# Interface mutations in a minibinder designed against a VapC ribonuclease

The starting design is a 78-residue helical minibinder that lies across a largely helical surface of its target, a VapC toxin family PIN domain ribonuclease from Chloroflexota. All structures and outcomes here are computed predictions, with no binding measurements behind them.

Target sequence: MSVADEPGLFFMDTNVLVYGFDSTAPRKKELARQLIAGALAARNGIISTQVVQEFVSLALRRFAQPMNVTECRVYLQATLLPLCQYFPSLSSYDRALLIVQETGYHFYDALIVTAALESGCRTLYSEDLQHGRTIQGLSIVNPFLGLP

Starting design: MELAEKVYKLMQKAVKGDVSLESALSTYKQLLKENNDDLSDEEIERSLYSFKAFVLFFKKFDDDDDDDDDDFLRRLRQ

Folding the sequences together gives this model.
């Protein structure tokens, strides 16, 4: 395996984590779980406090099979907190506003891009953002592209 | 990439019951050590907990099982 073939650090948007619980999209579910498992084992996948907050909010109320608090506390401890390597600084909000200016993204999406950039990620995995776009050296990739 | 795929396949086997959780944890521990040169014992134990919780959590979720939280927590603690 050559150095050119190894991925750098990658950041996972909230929808990647959510697909791990979406039984209506079994191939996306499988890939999401593979990405999460790999990130835990290789320590090369990152989420932010924002992604933790967004995931937990969805898991408690919006999943077709909602998590109860006990389940969510276990998942938080076992999966989300080990992946959560980015904590915004006060200057992160100003940088996110510059990303809004550059991209036209909504502010919370710009915060995700900022988190990926500030954590040193080469890749941001997201279904909702523009696949193939590069923002300040960060590649936005939809890992689910072409999957049913 | 290669590690991610190996770990996920091992997790899937444990979720389906094709290997025991204890055997899967032993194999996972070896994979961690082979692919990470600088893990402390504490980091290894935390990663083993994450693997175990992942297996038990998704086994419960995928089976659409009505197991109560007390049984889930008991199995997680061993």
């Amino acid at each position: 395996m050559s150095v050119a073939d190894e991925p750098g650090l990658f950041f996972m948007d909230t929808n990647v984590l959510v697909y791990g619980f979406d039984s209506t999209a079994p191939r996306k579910k499988e890939l999401a779980r593979q990405l999460i498992a790999g990130a835990l084992a290789a320590r090369n996948g990152i989420i932010s406090t924002q992604v933790v907050q967004e995931f937990v909010s969805l898991a408690l109320r919006r999943f077709a099979q909602p998590m109860n608090v006990t389940e969510c506390r276990v998942y938080l401890q076992a999966t989300l907190l080990p992946l959560c390597q980015y904590f915004p600084s006060l200057s992160s909000y100003d940088r996110a506003l510059l990303i809004v200016q550059e991209t036209g993204y909504h502010f919370y999406d710009a915060l995700i891009v900022t988190a990926a950039l500030e954590s040193g990620c080469r890749t941001l995995y997201s279904e909702d953002l523009q696949h193939g776009r590069t923002i300040q050296g960060l590649s936005i990739v939809n890992p689910f592209l072409g999957l049913p | 990439m290669e590690l991610a795929e190996k770990v996920y396949k091992l997790m899937q086997k444990a979720v389906k019951g094709d290997v025991s959780l204890e055997s899967a944890l032993s194999t996972y521990k070896q994979l961690l050590k082979e692919n990470n040169d600088d893990l402390s014992d504490e980091e290894i134990e935390r990663s083993l907990y994450s693997f175990k919780a992942f297996v038990l959590f998704f086994k419960k979720f995928d089976d659409d099982d009505d197991d109560d939280d007390d049984d889930f927590l008991r199995r997680l603690r061993q």

Binder helix 1 runs along the target from E30 to A42, and helix 2 meets target A41. Helix 3 presents F54, F57, F58 and F61 to a patch that includes target F21, I36, M67 and Y75, while its E43, K60 and D62 form salt bridges. Helix 4 rests against target N68, T70 and V74. Each design mutates the baseline, the best binder so far, and is compared with it.

## 1. F57G

With F57G in place, the binder is predicted to bind far worse. In helix 3, F57 packs against target F21, M67, E71 and Y75, whereas the glycine variant cannot be placed reliably on the target. Removing the side chain probably empties a hydrophobic site, and glycine may also destabilize the helix.

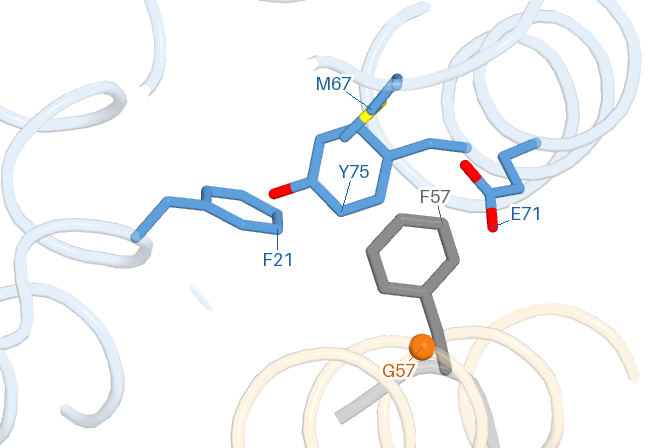
F57G beside target F21, M67, E71 and Y75, with the old side chain in gray, the new one in orange and target residues in blue. In every panel, a dashed line is a polar contact in that particular model; the discussion ignores those that don't recur across predictions.

## 2. F57W

F57W seems to hurt predicted binding. Tryptophan meets the same target residues as phenylalanine, and binder K60 gains packing against target E71. The contacts do not explain the loss, although the larger ring may fit less comfortably.

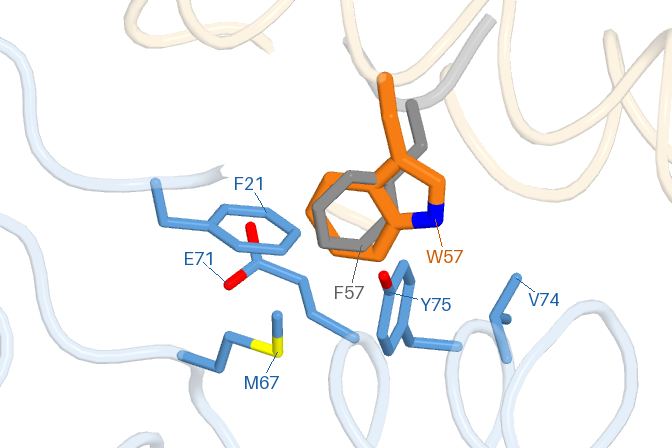
F57W with target F21, M67, E71, V74 and Y75.

## 3. D69N

Relative to the baseline, D69N weakens the modelled interaction. D69, in helix 4, hydrogen-bonds to target N68 and packs on target T70, close to the like-charged target E71. Asparagine keeps the hydrogen bond and removes the charge, but loses the T70 contact. Any relief from repulsion appears too small to compensate.

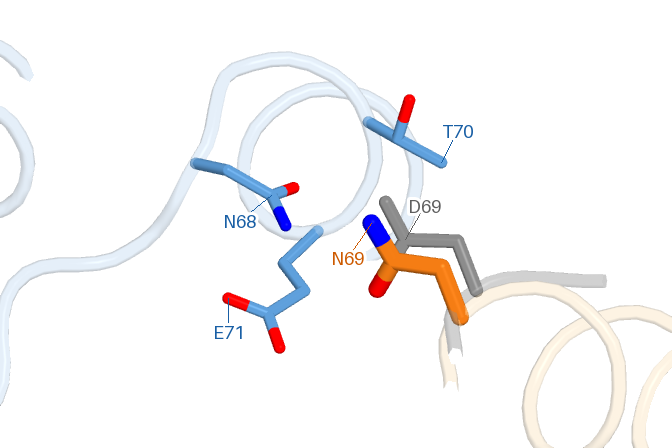
D69N with target N68, T70 and E71.

## 4. E43R

The E43R variant's predicted affinity falls below the baseline. Binder E43, in helix 3, forms a salt bridge with target R43. The new arginine still touches that residue but sets one positive charge against another, the likely cause of the decline. Binder L39 also loses its packing on target R43.

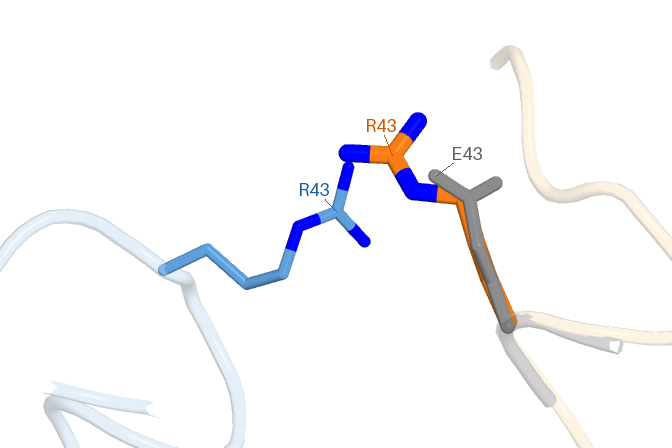
Binder mutation E43R beside target R43.

## 5. L76Y

According to the structural model, L76Y decreases binding. L76, in helix 4, packs against target V74, but tyrosine lies at a different site, against target T14, N15 and L58. Binder D69 also leaves target N68 and T70. This suggests that the bulkier ring displaces helix 4, at a cost its new contacts do not repay.

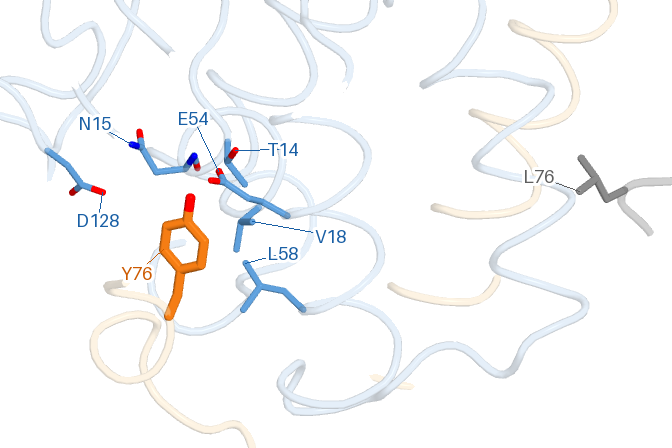
L76Y, with the old binder laid onto the new pose, and target T14, N15, V18, E54, L58 and D128.

## 6. D62W

For D62W, the prediction is a large loss in affinity. D62, in helix 3, forms salt bridges with target K29 and R33, while tryptophan only grazes R33. Binder D69 loses its target contacts as well. A large neutral ring is probably a poor substitute for a carboxylate beside these basic residues.

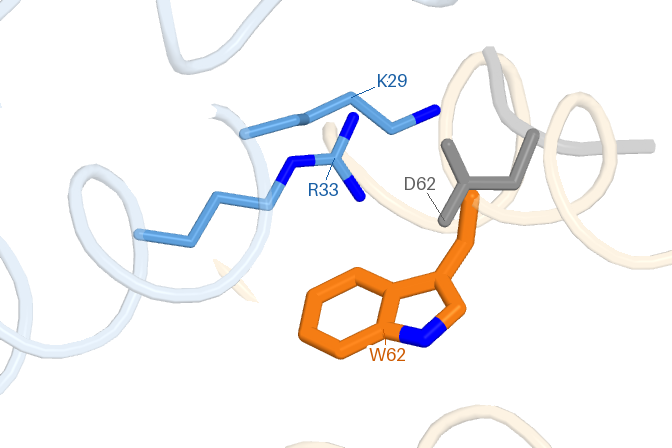
D62W with target K29 and R33.

## 7. Y8V

Carrying Y8V, the binder is expected to bind much less well. Y8, in helix 1, lies across target E30, R33 and Q34. Valine keeps Q34 and picks up target A37, but reaches neither charged residue. Binder F54 gains target A37, while binder L32 loses target A41. The broad ring likely covers these long side chains in a way that valine cannot.

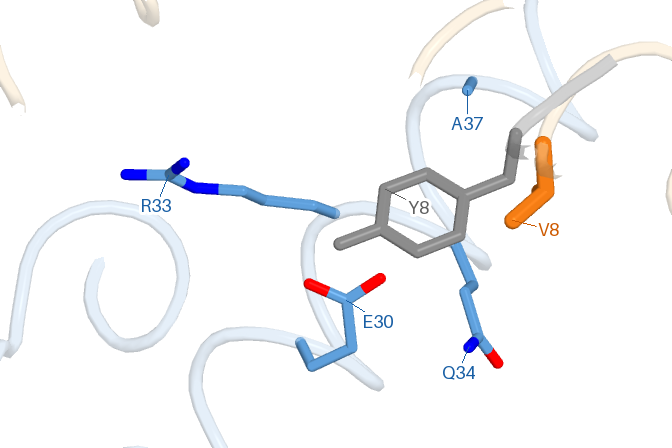
Y8V with target E30, R33, Q34 and A37.

## 8. Q12K

Q12K appears to help binding in the model. Q12, one turn along helix 1 from Y8, makes only marginal contact with target E30. Lysine forms a salt bridge with it, and this added charge pairing plausibly accounts for the gain. The Q12K design becomes the baseline.

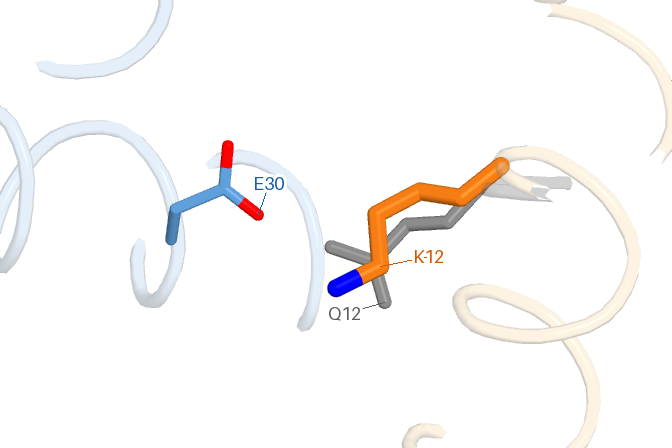
Q12K with target E30.

## 9. F61N

Against the new baseline, F61N makes the predicted interaction weaker. F61, in helix 3, packs on target F21 and Q65 and hydrogen-bonds to Q65 through its backbone. Asparagine keeps F21 and bonds to target R33, but loses Q65. Binder F54 and F57 gain packing, while binder F58, D69 and F72 lose contact with target Y75, T70 and V74, respectively. A small polar group is probably a poorer partner for target F21.

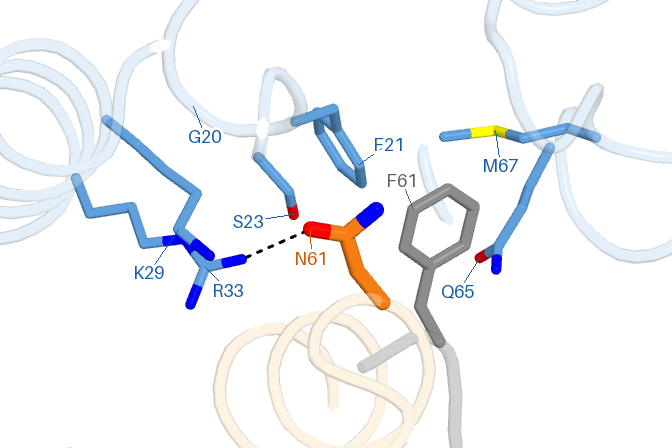
F61N with target G20, F21, S23, K29, R33, Q65 and M67.

## 10. F57A

The computed affinity of the F57A variant sinks far below the baseline. Alanine only brushes target Y75 and gives up target F21, M67 and E71. Binder S50 and F54 gain packing, but binder F58 loses target Y75 and binder F61 loses its hydrogen bond. Since alanine favors helices, this result and F57G together point to missing side-chain volume as the main problem.

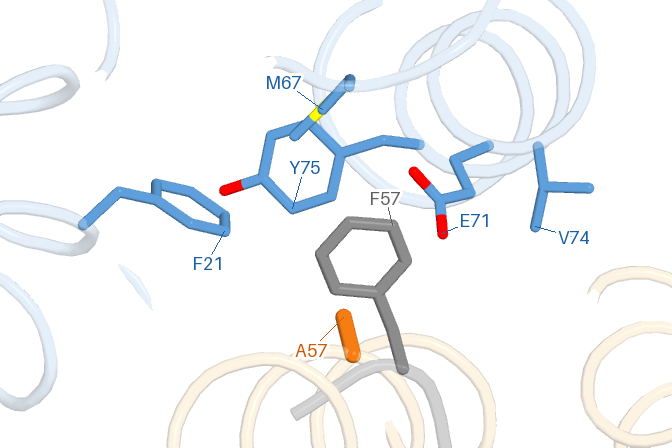
F57A with target F21, M67, E71, V74 and Y75.

## 11. D62Y

In the model, D62Y greatly decreases binding. Tyrosine gives up the baseline's salt bridge to target R33 and finds no stable partner. The binder shifts, gaining packing through A53, F57 and F61. It loses the contacts of Y49 with target A78 and F54 with target I36, along with the salt bridge from K60 to target E71. As with D62W, the aspartate appears to help hold the binder in position.

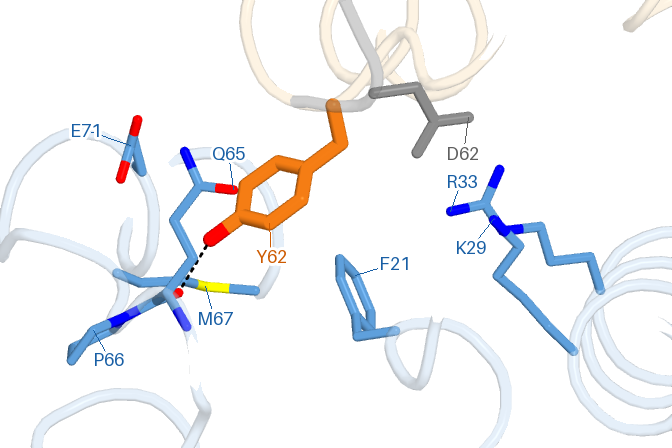
D62Y with target F21, K29, R33, Q65, P66, M67 and E71.

## 12. L76M

The predicted effect of L76M is a loss in affinity. Methionine does not sustain leucine's packing on target V74. Elsewhere, binder F54 gains target A37, and binder D64 hydrogen-bonds to target Q65 as binder F61 loses that bond. Compact, branched leucine may suit V74 better than either a flexible chain or a large ring.

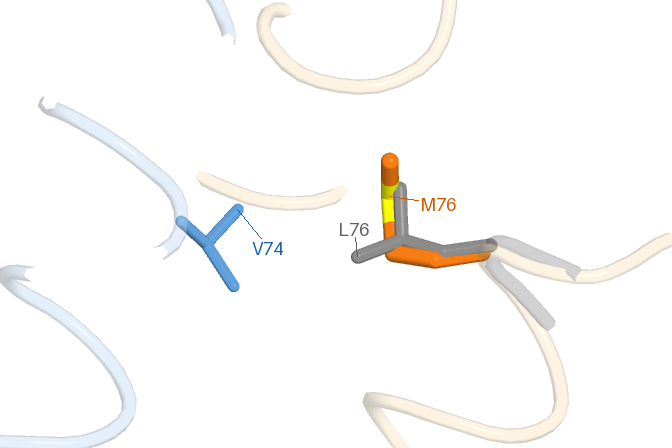
L76M with target V74.

## 13. F57L

With F57L in place, the binder is predicted to bind better. Leucine keeps target E71 and Y75 but no longer touches target F21 or M67, and binder D64 gains a hydrogen bond to target Q65. That bond also appears with L76M, so the contacts do not fully explain the gain. Given the glycine, alanine and tryptophan results, the site seems to prefer a medium-sized hydrophobic group. The Q12K/F57L design becomes the baseline.

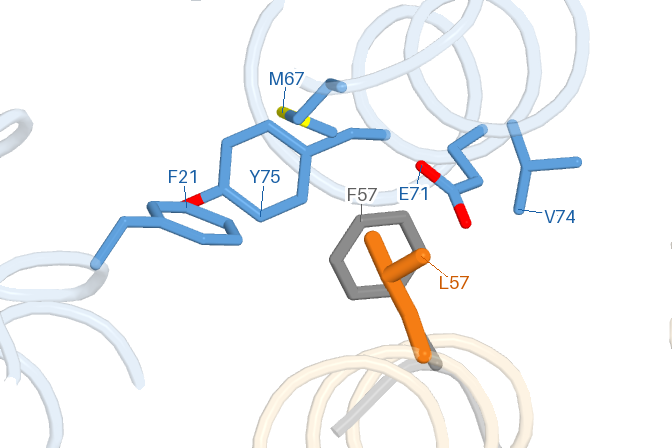
F57L with target F21, M67, E71, V74 and Y75.

## 14. A4P

A4P seems to make little difference to predicted binding. A4 lies at the fringe of the interface, near target Q34 and G38, and proline packs on G38. Proline is probably tolerated because it falls so near the start of helix 1, where it disturbs backbone hydrogen bonding least. The baseline keeps alanine.

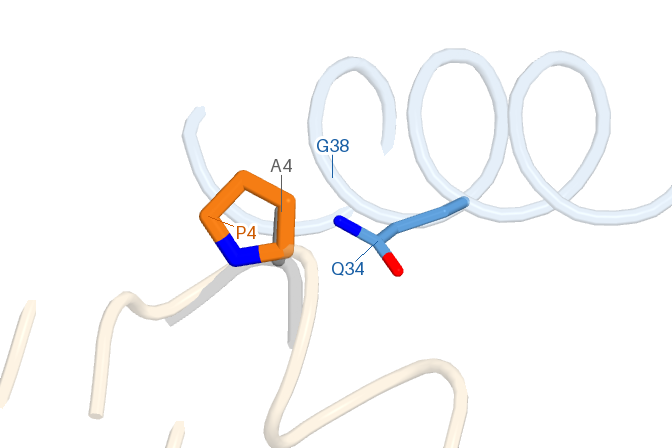
A4P with target Q34 and G38.

## 15. N36Q

Relative to the baseline, N36Q leaves the modelled interaction about as strong. N36, in the loop after helix 2, hydrogen-bonds to the backbone of target A41, and glutamine does the same. The loop apparently accommodates either length of amide side chain. The mutation is not carried forward.

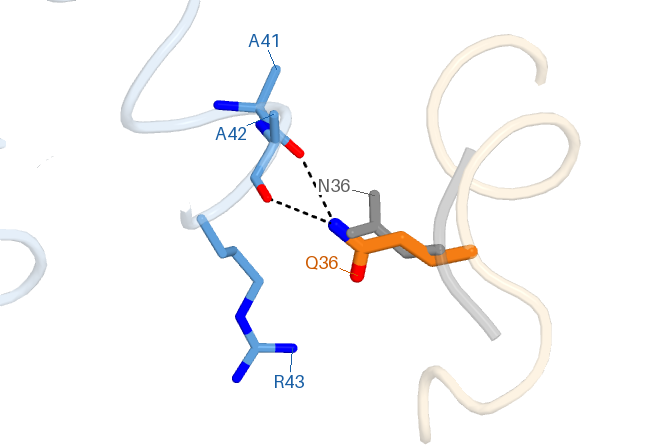
N36Q with target A41, A42 and R43.

## 16. F61L

The F61L variant's predicted affinity stays roughly level with the baseline. Leucine retains packing on target F21 but loses target Q65, and binder F58 loses target Y75. F61N shares those losses yet fares worse, which suggests that hydrophobic character here matters more than a ring or the Q65 contact. The baseline keeps F61.

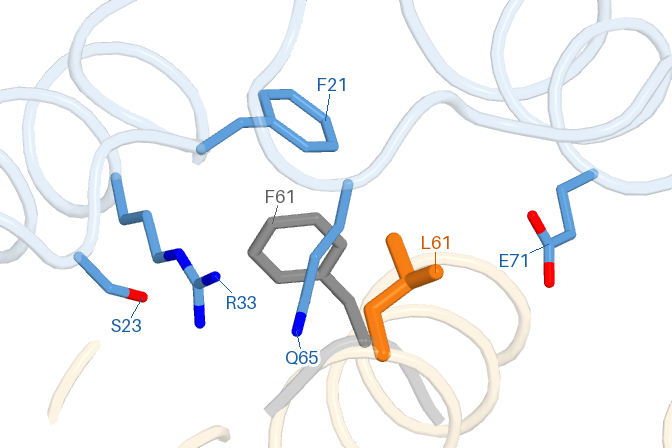
F61L with target F21, S23, R33, Q65 and E71.

## 17. F58D

According to the model, F58D leaves binding essentially unchanged. F58, in helix 3, packs against target F21, R33 and Y75, whereas aspartate forms a salt bridge with R33. Binder L57 gains target V74, binder F61 trades target Q65 for M67 and E71, and binder F54 loses target I36. The charge pair and repacking may offset the missing ring. The mutation is not retained.

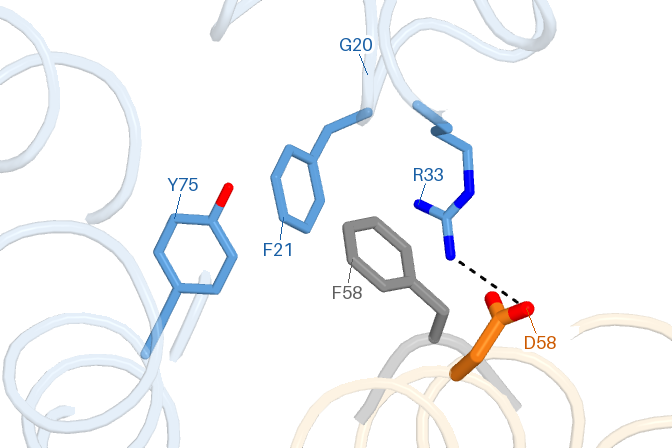
F58D with target G20, F21, R33 and Y75.

## The best design and what the target favors

The best design overall is Q12K/F57L. It has a confidently modelled interface and is predicted to bind far better than the starting design.

Final sequence: MELAEKVYKLMKKAVKGDVSLESALSTYKQLLKENNDDLSDEEIERSLYSFKAFVLLFKKFDDDDDDDDDDFLRRLRQ

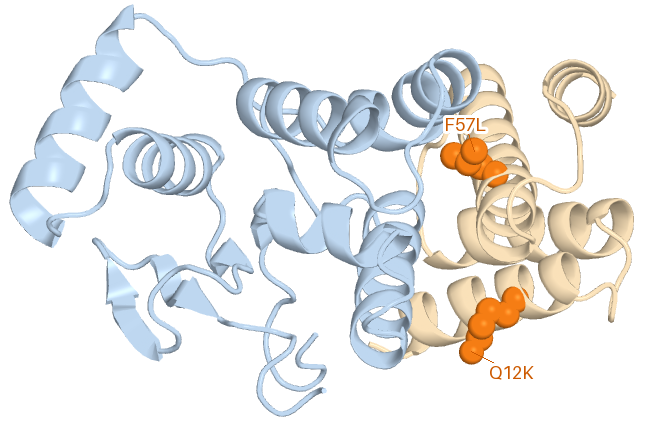
The final complex, with the target in pale blue, the binder in pale orange and the side chains that differ from the start as orange spheres.

The predictions favor an interface carried by binder helices 1 and 3, with hydrophobic packing bordered by complementary charges. Binder position 57 calls for a medium-sized hydrophobic side chain against target E71 and Y75, with leucine the best of those tried. Position 61 accepts phenylalanine or leucine against target F21. Position 8 favors tyrosine across target E30, R33 and Q34, and in helix 4, position 76 favors leucine against target V74.

The preferred charges on the binder are aspartate at 62 facing target K29 and R33, glutamate at 43 facing target R43, and lysine at 12 facing target E30. Aspartate also outperforms asparagine at 69, despite nearby target E71. Binder positions 4, 36 and 58 tolerate proline, glutamine and aspartate, respectively, without predicted gain.

The largest predicted losses come from shrinking binder position 57 to glycine or alanine, shortening Y8 to valine, or replacing D62 with an aromatic residue. The predictions also argue against tryptophan at 57, asparagine at 61, tyrosine or methionine at 76, and a positive charge opposite target R43.